# Reshaping a minibinder against Rpo11

A phenylalanine sits midway along a helical stretch of the target, an aromatic ring among glutamates and lysines. The target is DNA-directed RNA polymerase subunit Rpo11 from a Thermoplasmatota archaeon, and the binder is a 65-residue miniprotein. All structures and binding outcomes here are computed predictions, not measurements.

Target sequence: MESNVLTNTSKQLELEVIDEDETLLNPLIQVLLTYDDVDYASVITKHPSAPSRILYLRLISGAKAKPTDLLKKAVKQVKKETETFKKELEKAFK

Starting binder: PENLSPEQRRVLEEGKRRLEEVGVDASGIETFSELEEAAEEARKEEPSPSISAMYLAMKEFFENQ

Computed backbone of the complex, before any changes:
Amino acid sequence: MESNVLTNTSKQLELEVIDEDETLLNPLIQVLLTYDDVDYASVITKHPSAPSRILYLRLISGAKAKPTDLLKKAVKQVKKETETFKKELEKAFK
Amino acid sequence: PENLSPEQRRVLEEGKRRLEEVGVDASGIETFSELEEAAEEARKEEPSPSISAMYLAMKEFFENQ
């Protein structure tokens, strides 16, 4: 997965992701939306035939965290939950 | 459709429970292939971290079988 930072301020992050993996971006958005500091988050398809997506994240005006820190936290959370269920599958199929 | 081991049945029922928590009728799901398909559809209509994590885990696990 390749990414390119388009906007990175104290309250806003726009990240171009060069990857077909909507499967990963959607759960990231849903985790981000559960955080108190997050005002809005979404995935935008820049071009229907292109492999790139835009991850957009905006924090509330009183937020203390940085957008990039919240994204890293969300990535870690999604990976952990995915691995937990995968291990249950591995155990059930051994 | 009783070919699942007790541990496999438990994981299947957990997946069905996650679907039902987001409003998806899972009563007809009896296989992991059906569960994966339902999770794929559910994550598009009513995204949930738990559904997405389950779908990703199944996709990765079964693709590597």

That ring is the target's Phe85, initially met by the binder's Val11, Arg18, Met54 and Ala57. The binder's first helix lies against target residues from Phe85 to Phe93, its second touches both ends of the site, and its third runs the whole way from the target's Thr23 to Phe93. Each candidate is built from the best design so far, the incumbent, and compared with it.

## Ala53→Leu + Leu56→Phe

The first candidate combines Ala53→Leu + Leu56→Phe in the third helix, and predicted affinity decreases. Leu53 keeps alanine's contact with the target's Glu81 and adds Pro27 and Val78, while Phe56 extends from the target's Thr23 to Asn26 and Pro27. The added contacts bring no benefit, perhaps because the extra bulk seats the helix less well.

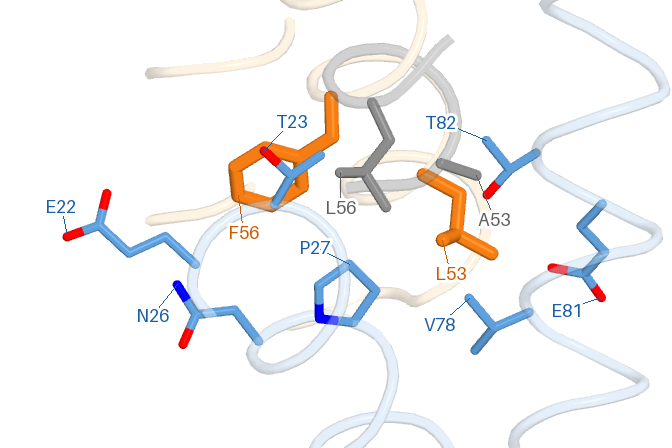
Ala53→Leu + Leu56→Phe near the target's Thr23, Pro27 and Glu81, with old side chains gray, new ones orange and target residues blue. In every panel, a dashed line is a polar contact in that particular model; the description keeps to bonds found in a majority of the models.

## Glu2→Pro + Ala53→Thr

With Glu2→Pro + Ala53→Thr, predicted affinity increases greatly, and this candidate becomes the incumbent. Position 2, in a loop, has no lasting target contact before or after. Thr53 retains the target's Glu81 and reaches Val78, while the binder's Leu56 gains the target's Thr82. Threonine may fill a small space, or proline may stiffen the loop, but their effects cannot be separated.

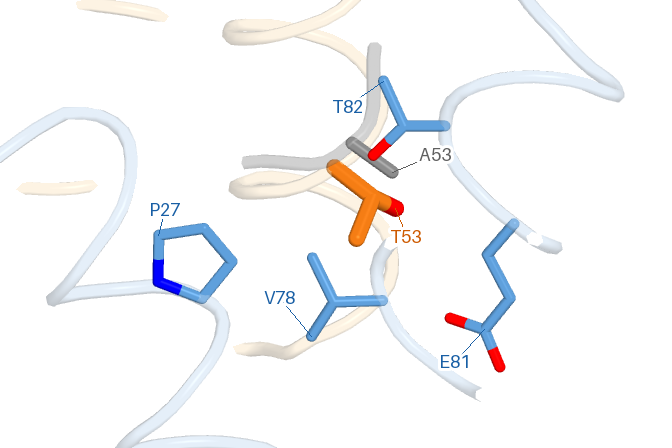
Ala53→Thr beside the target's Pro27, Val78, Glu81 and Thr82.

## Thr53→His + Ala57→Tyr

Thr53→His + Ala57→Tyr brings a large decrease in predicted affinity. In the incumbent, Thr53 meets the target's Val78 and Glu81, and Ala57 nestles against its Thr82, Phe85 and Lys86. The candidate has no reliable bound arrangement. These close quarters may lack room for rings, though either replacement could be responsible.

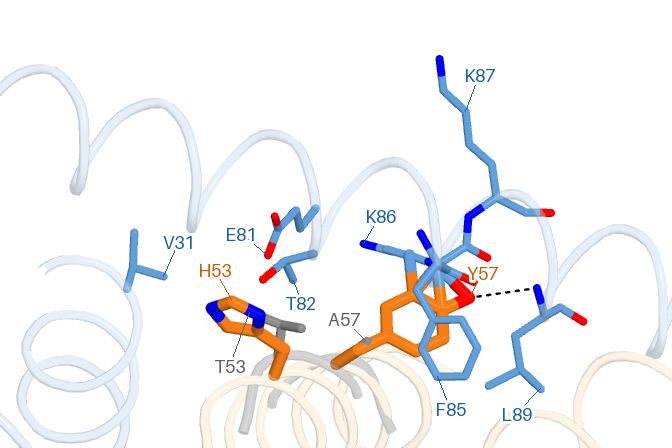
Thr53→His + Ala57→Tyr with the target's Glu81, Thr82, Phe85 and Lys86.

## Val11→Trp + Leu56→Ile

For Val11→Trp + Leu56→Ile, predicted affinity decreases sharply. In the first helix, Trp11 keeps valine's target partners, Phe85, Glu88 and Leu89, and adds a hydrogen bond to the Phe85 backbone. Ile56 touches the same residues as leucine. However, the binder's Arg10 loses its salt bridge to Glu88, and its Thr53 and Ala57 lose the target's Val78 and Thr82, respectively. The large indole may wedge the surfaces apart.

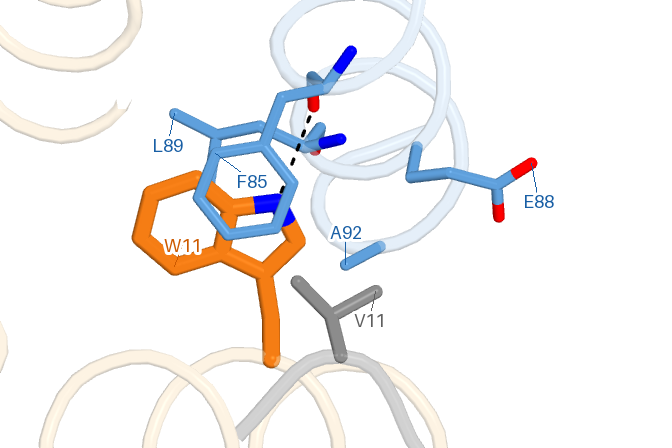
Val11→Trp against the target's Phe85, Glu88, Leu89 and Ala92.

## Val11→His

Val11→His alone decreases predicted affinity steeply. Valine rests against the target's Phe85, Glu88 and Leu89, whereas with histidine the binder cannot be placed with confidence. A polar ring seems a poor substitute for a compact hydrocarbon on this largely greasy patch.

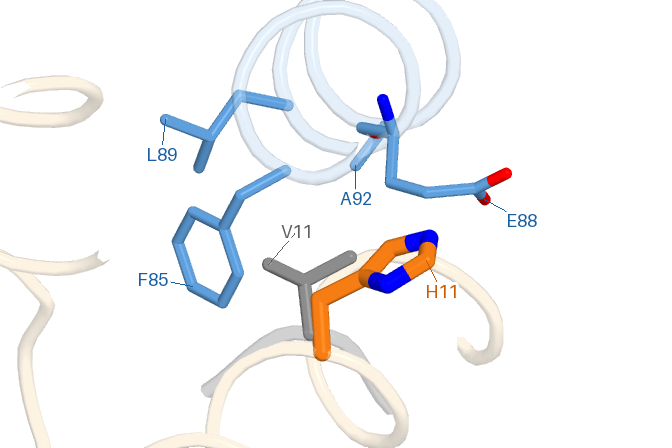
Val11→His facing the target's Phe85, Glu88 and Leu89.

## Leu56→Phe

Tried by itself, Leu56→Phe decreases predicted affinity. The ring stays on the target's Thr23 but trades Thr82 for Glu22, and the binder's Thr53 loses the target's Val78. Leucine appears better shaped to span the two target helices here. This replacement may also account for some of the first candidate's decrease.

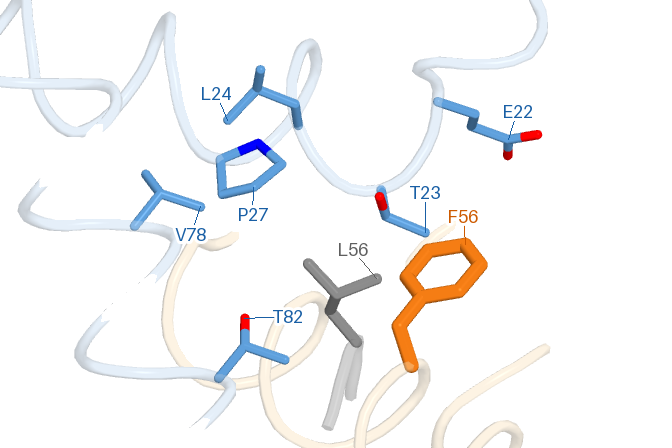
Leu56→Phe among the target's Glu22, Thr23, Val78 and Thr82.

## Val11→Asn + Pro49→Ser

Pairing Val11→Asn + Pro49→Ser causes a large decrease in predicted affinity, and no convincing complex emerges. Val11 had covered the target's Phe85 and Leu89, while Pro49, at the start of the third helix, lay against the target's Gln30, Val31 and Thr34. Both replacements put polar groups where nonpolar ones fit, a plausible cost at either site.

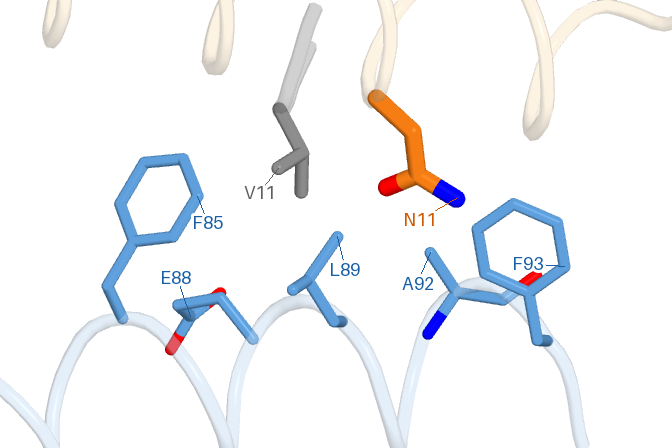
Val11→Asn, overlaid on the earlier design's pose, near the target's Phe85, Glu88 and Leu89.

## Glu7→His + Met58→Leu

Glu7→His + Met58→Leu leaves predicted affinity essentially unchanged, so the incumbent stays. His7, in the first helix, keeps the target's Ala92, adds Lys91 and hydrogen bonds to Glu88. Leu58 settles against the target's Phe85 and Leu89, which methionine only grazes. The binder's Arg10 loses its salt bridge with Glu88, possibly cancelling those gains.

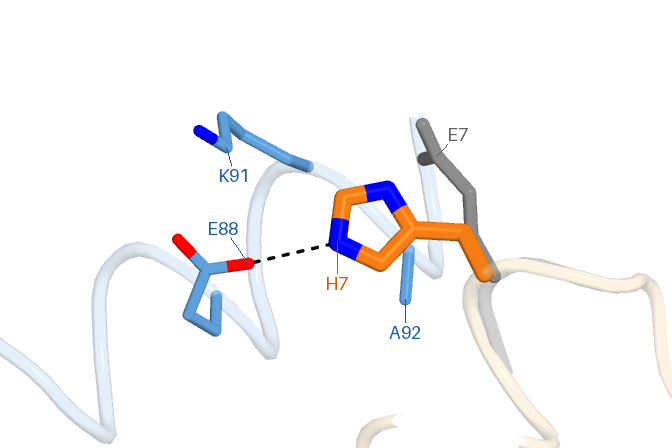
Glu7→His alongside the target's Glu88, Lys91 and Ala92.

## Arg10→Leu + Phe32→Asn

After Arg10→Leu + Phe32→Asn, predicted affinity decreases. Leu10 has no stable target contact, giving up the salt bridge to the target's Glu88 along with an unfavorable approach to its Lys91. In the second helix, Asn32 keeps the target's Phe93 but loses Leu89. Either the missing charge pair or the reduced hydrophobic cover could explain the result.

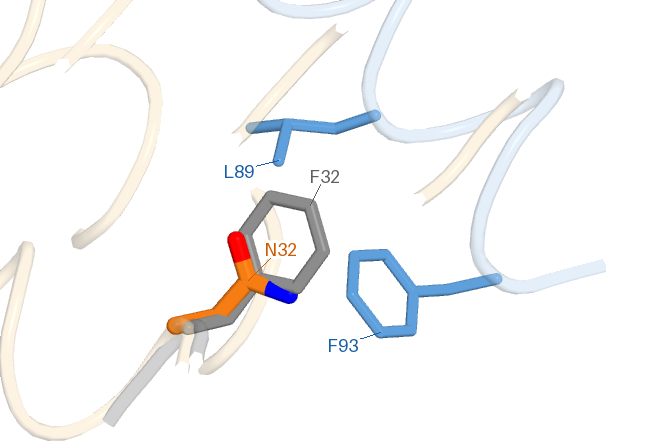
Phe32→Asn next to the target's Leu89 and Phe93.

## Glu60→Leu

Glu60→Leu increases predicted affinity and is carried forward. The glutamate, late in the third helix, both lies against the target's Lys86 and forms a salt bridge with it. Leucine keeps only the packing. Lysine has a long hydrocarbon stem, and covering it may be worth more than a charge pair that competes with water.

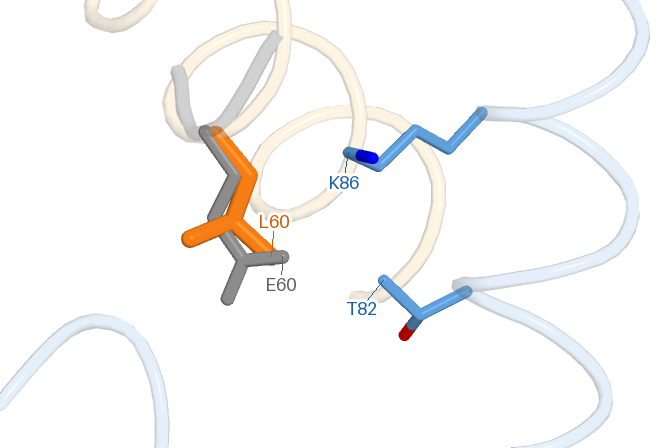
Glu60→Leu with the target's Thr82 and Lys86.

## Tyr55→Leu + Met58→Phe

The candidate carrying Tyr55→Leu + Met58→Phe shows a large decrease in predicted affinity. Leu55 only brushes the target's Thr23, where tyrosine rested, while Phe58 presses on the target's Phe85 and Leu89. The binder's Phe32 and Phe62 both lose Leu89, and Phe62 also loses the target's Phe93. The new ring may displace its neighbors, and gains elsewhere, including a salt bridge from the binder's Lys59 to the target's Asp21, do not compensate.

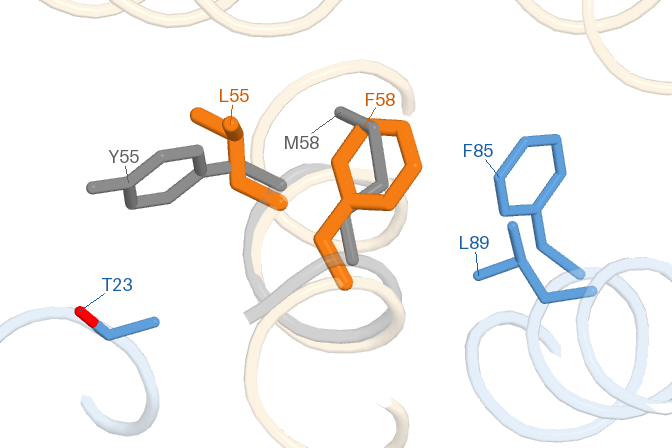
Tyr55→Leu + Met58→Phe opposite the target's Thr23, Phe85 and Leu89.

## Tyr55→Phe

With Tyr55→Phe, predicted affinity holds about steady, and the incumbent keeps tyrosine. Either ring lies against the target's Thr23, suggesting that the hydroxyl group contributes little.

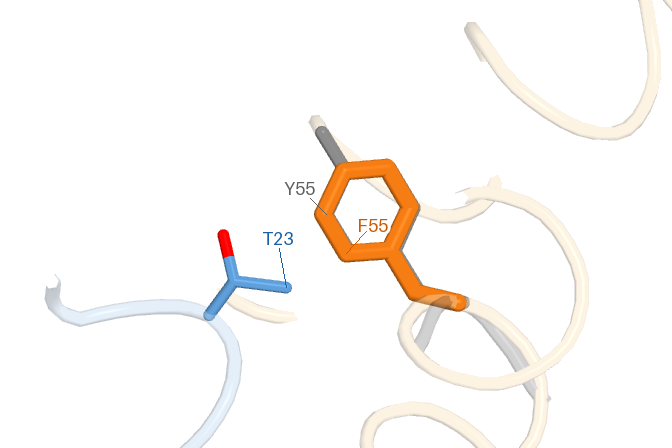
Tyr55→Phe beside the target's Thr23.

## Phe61→Met

Phe61→Met, near the end of the third helix, decreases predicted affinity. Both side chains touch the target's Leu89, Glu90 and Phe93, so the contacts alone do not explain it. A rigid, flat ring may cover this surface better than a flexible chain.

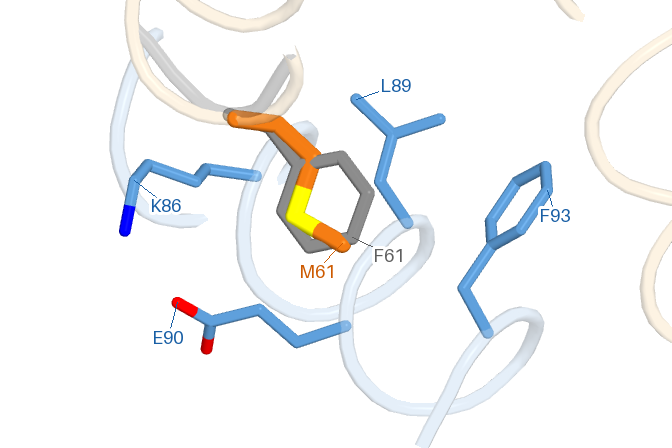
Phe61→Met against the target's Leu89, Glu90 and Phe93.

## Phe62→Leu

One position along, Phe62→Leu makes little difference to predicted affinity and is not kept. Phenylalanine touches the target's Leu89 and Phe93, while leucine has no persistent partner. The ring seems dispensable, perhaps because the binder's Phe32 and Phe61 already cover the same residues.

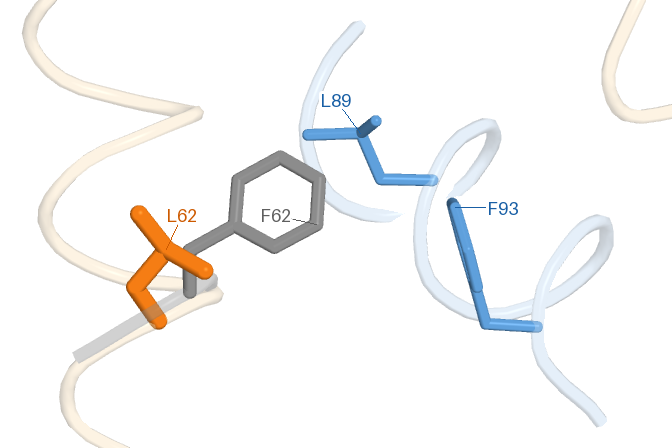
Phe62→Leu near the target's Leu89 and Phe93.

## Arg43→Asp + Phe62→Gln

Arg43→Asp + Phe62→Gln increases predicted affinity, giving a new incumbent. In the second helix, Arg43 only skims the target's Asn26, whereas the shorter aspartate hydrogen bonds to it. Gln62 gives up the target's Leu89 and Phe93, and the binder's Leu56 gains the target's Pro27. A carboxylate suits asparagine's amide, making that bond a plausible cause, but neither replacement is tested alone.

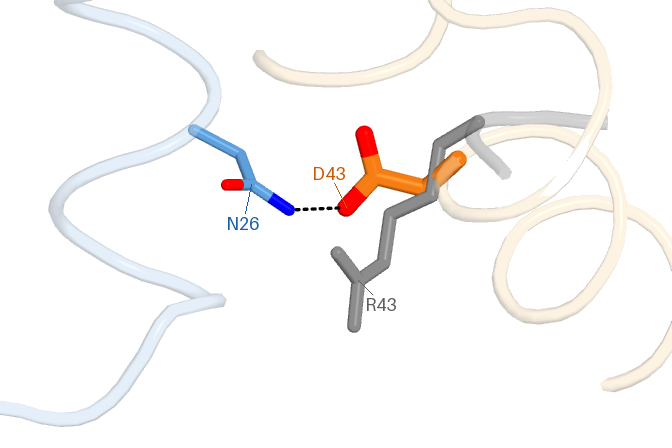
Arg43→Asp facing the target's Asn26.

## Pro49→Ala + Ile51→Val

With Pro49→Ala + Ile51→Val, predicted affinity decreases greatly, and the binder's placement becomes uncertain. In the incumbent, Pro49 meets the target's Gln30, Val31 and Thr34, while Ile51 has no regular target contact. Losing proline is the likelier cause, though this pair cannot establish that.

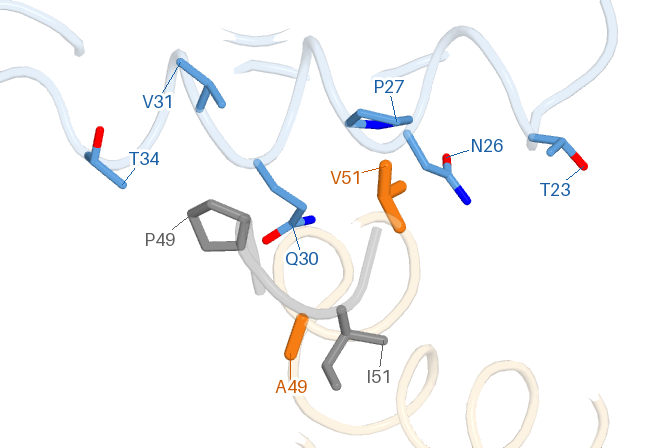
Pro49→Ala + Ile51→Val, overlaid on the earlier design's pose, near the target's Pro27, Gln30, Val31 and Thr34.

## Ser50→Ala

Ser50→Ala leaves predicted affinity about level and is not adopted. Neither side chain at this early position in the third helix consistently reaches the target, which fits the lack of change.

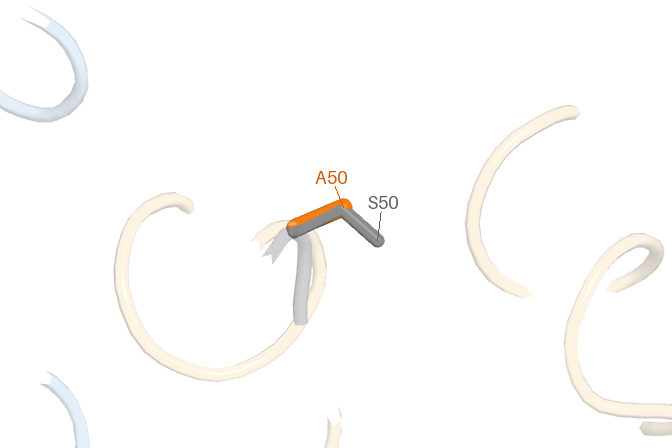
Ser50→Ala, with no target residue close enough to be drawn.

## Pro49→Ala

On its own, Pro49→Ala produces a large decrease in predicted affinity. Proline's fit against the target's Gln30, Val31 and Thr34 gives way to an uncertain complex, even with the binder's Ile51 intact. Its ring may supply both a packing surface and a rigid start to the helix, which neither alanine nor serine would reproduce.

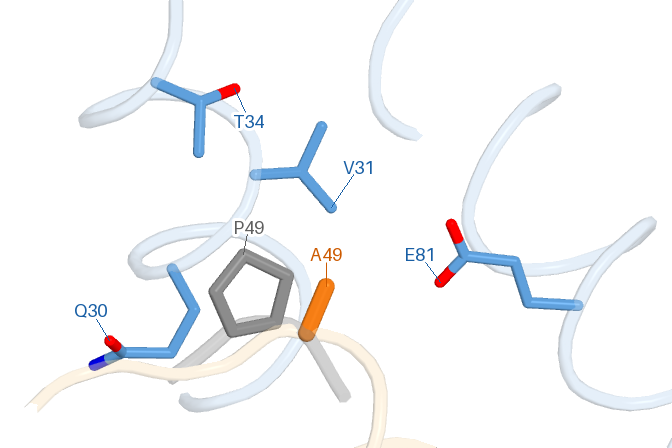
Pro49→Ala with the target's Gln30, Val31 and Thr34.

## What Rpo11 wants from a binder

The best design carries Glu2→Pro + Arg43→Asp + Ala53→Thr + Glu60→Leu + Phe62→Gln. Its predicted affinity increases greatly over the start, and its interface is modelled with confidence.

Final binder: PPNLSPEQRRVLEEGKRRLEEVGVDASGIETFSELEEAAEEADKEEPSPSISTMYLAMKLFQENQ

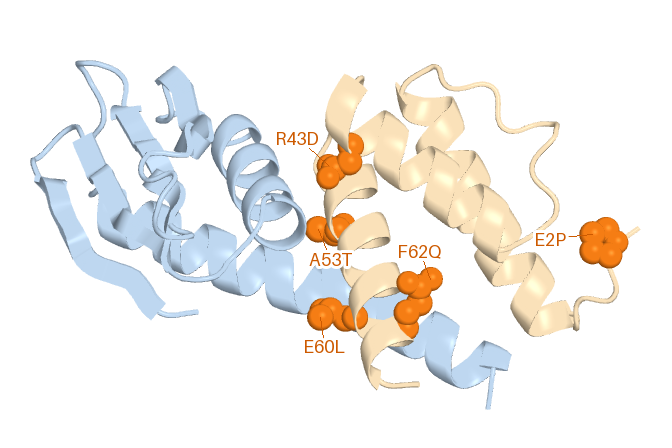
The final complex, with the target pale blue, the binder pale orange and side chains that differ from the start as orange spheres.

The predictions favor close hydrophobic cover of the target's Phe85, Leu89 and Phe93. On the binder, that means a compact valine at 11 and an aromatic ring at 61. Paired replacements suggest, less firmly, keeping Phe32, a small Ala57 and the salt bridge from Arg10 to the target's Glu88.

Along the rest of the third helix, they favor proline at 49 against the target's Gln30, Val31 and Thr34, leucine at 56 between its Thr23 and Thr82, and leucine at 60 on its Lys86. Either tyrosine or phenylalanine serves at 55. A modest threonine at 53 and an aspartate at 43, bonded to the target's Asn26, each belong to a favorable pair, while binder positions 50 and 62 tolerate the changes tried.

The predictions disfavor polar or bulky residues at binder position 11, loss of Pro49, and added rings in the middle of the third helix. Several bulkier candidates gain contacts yet lose predicted affinity, so this target appears to reward side chains sized to the space available.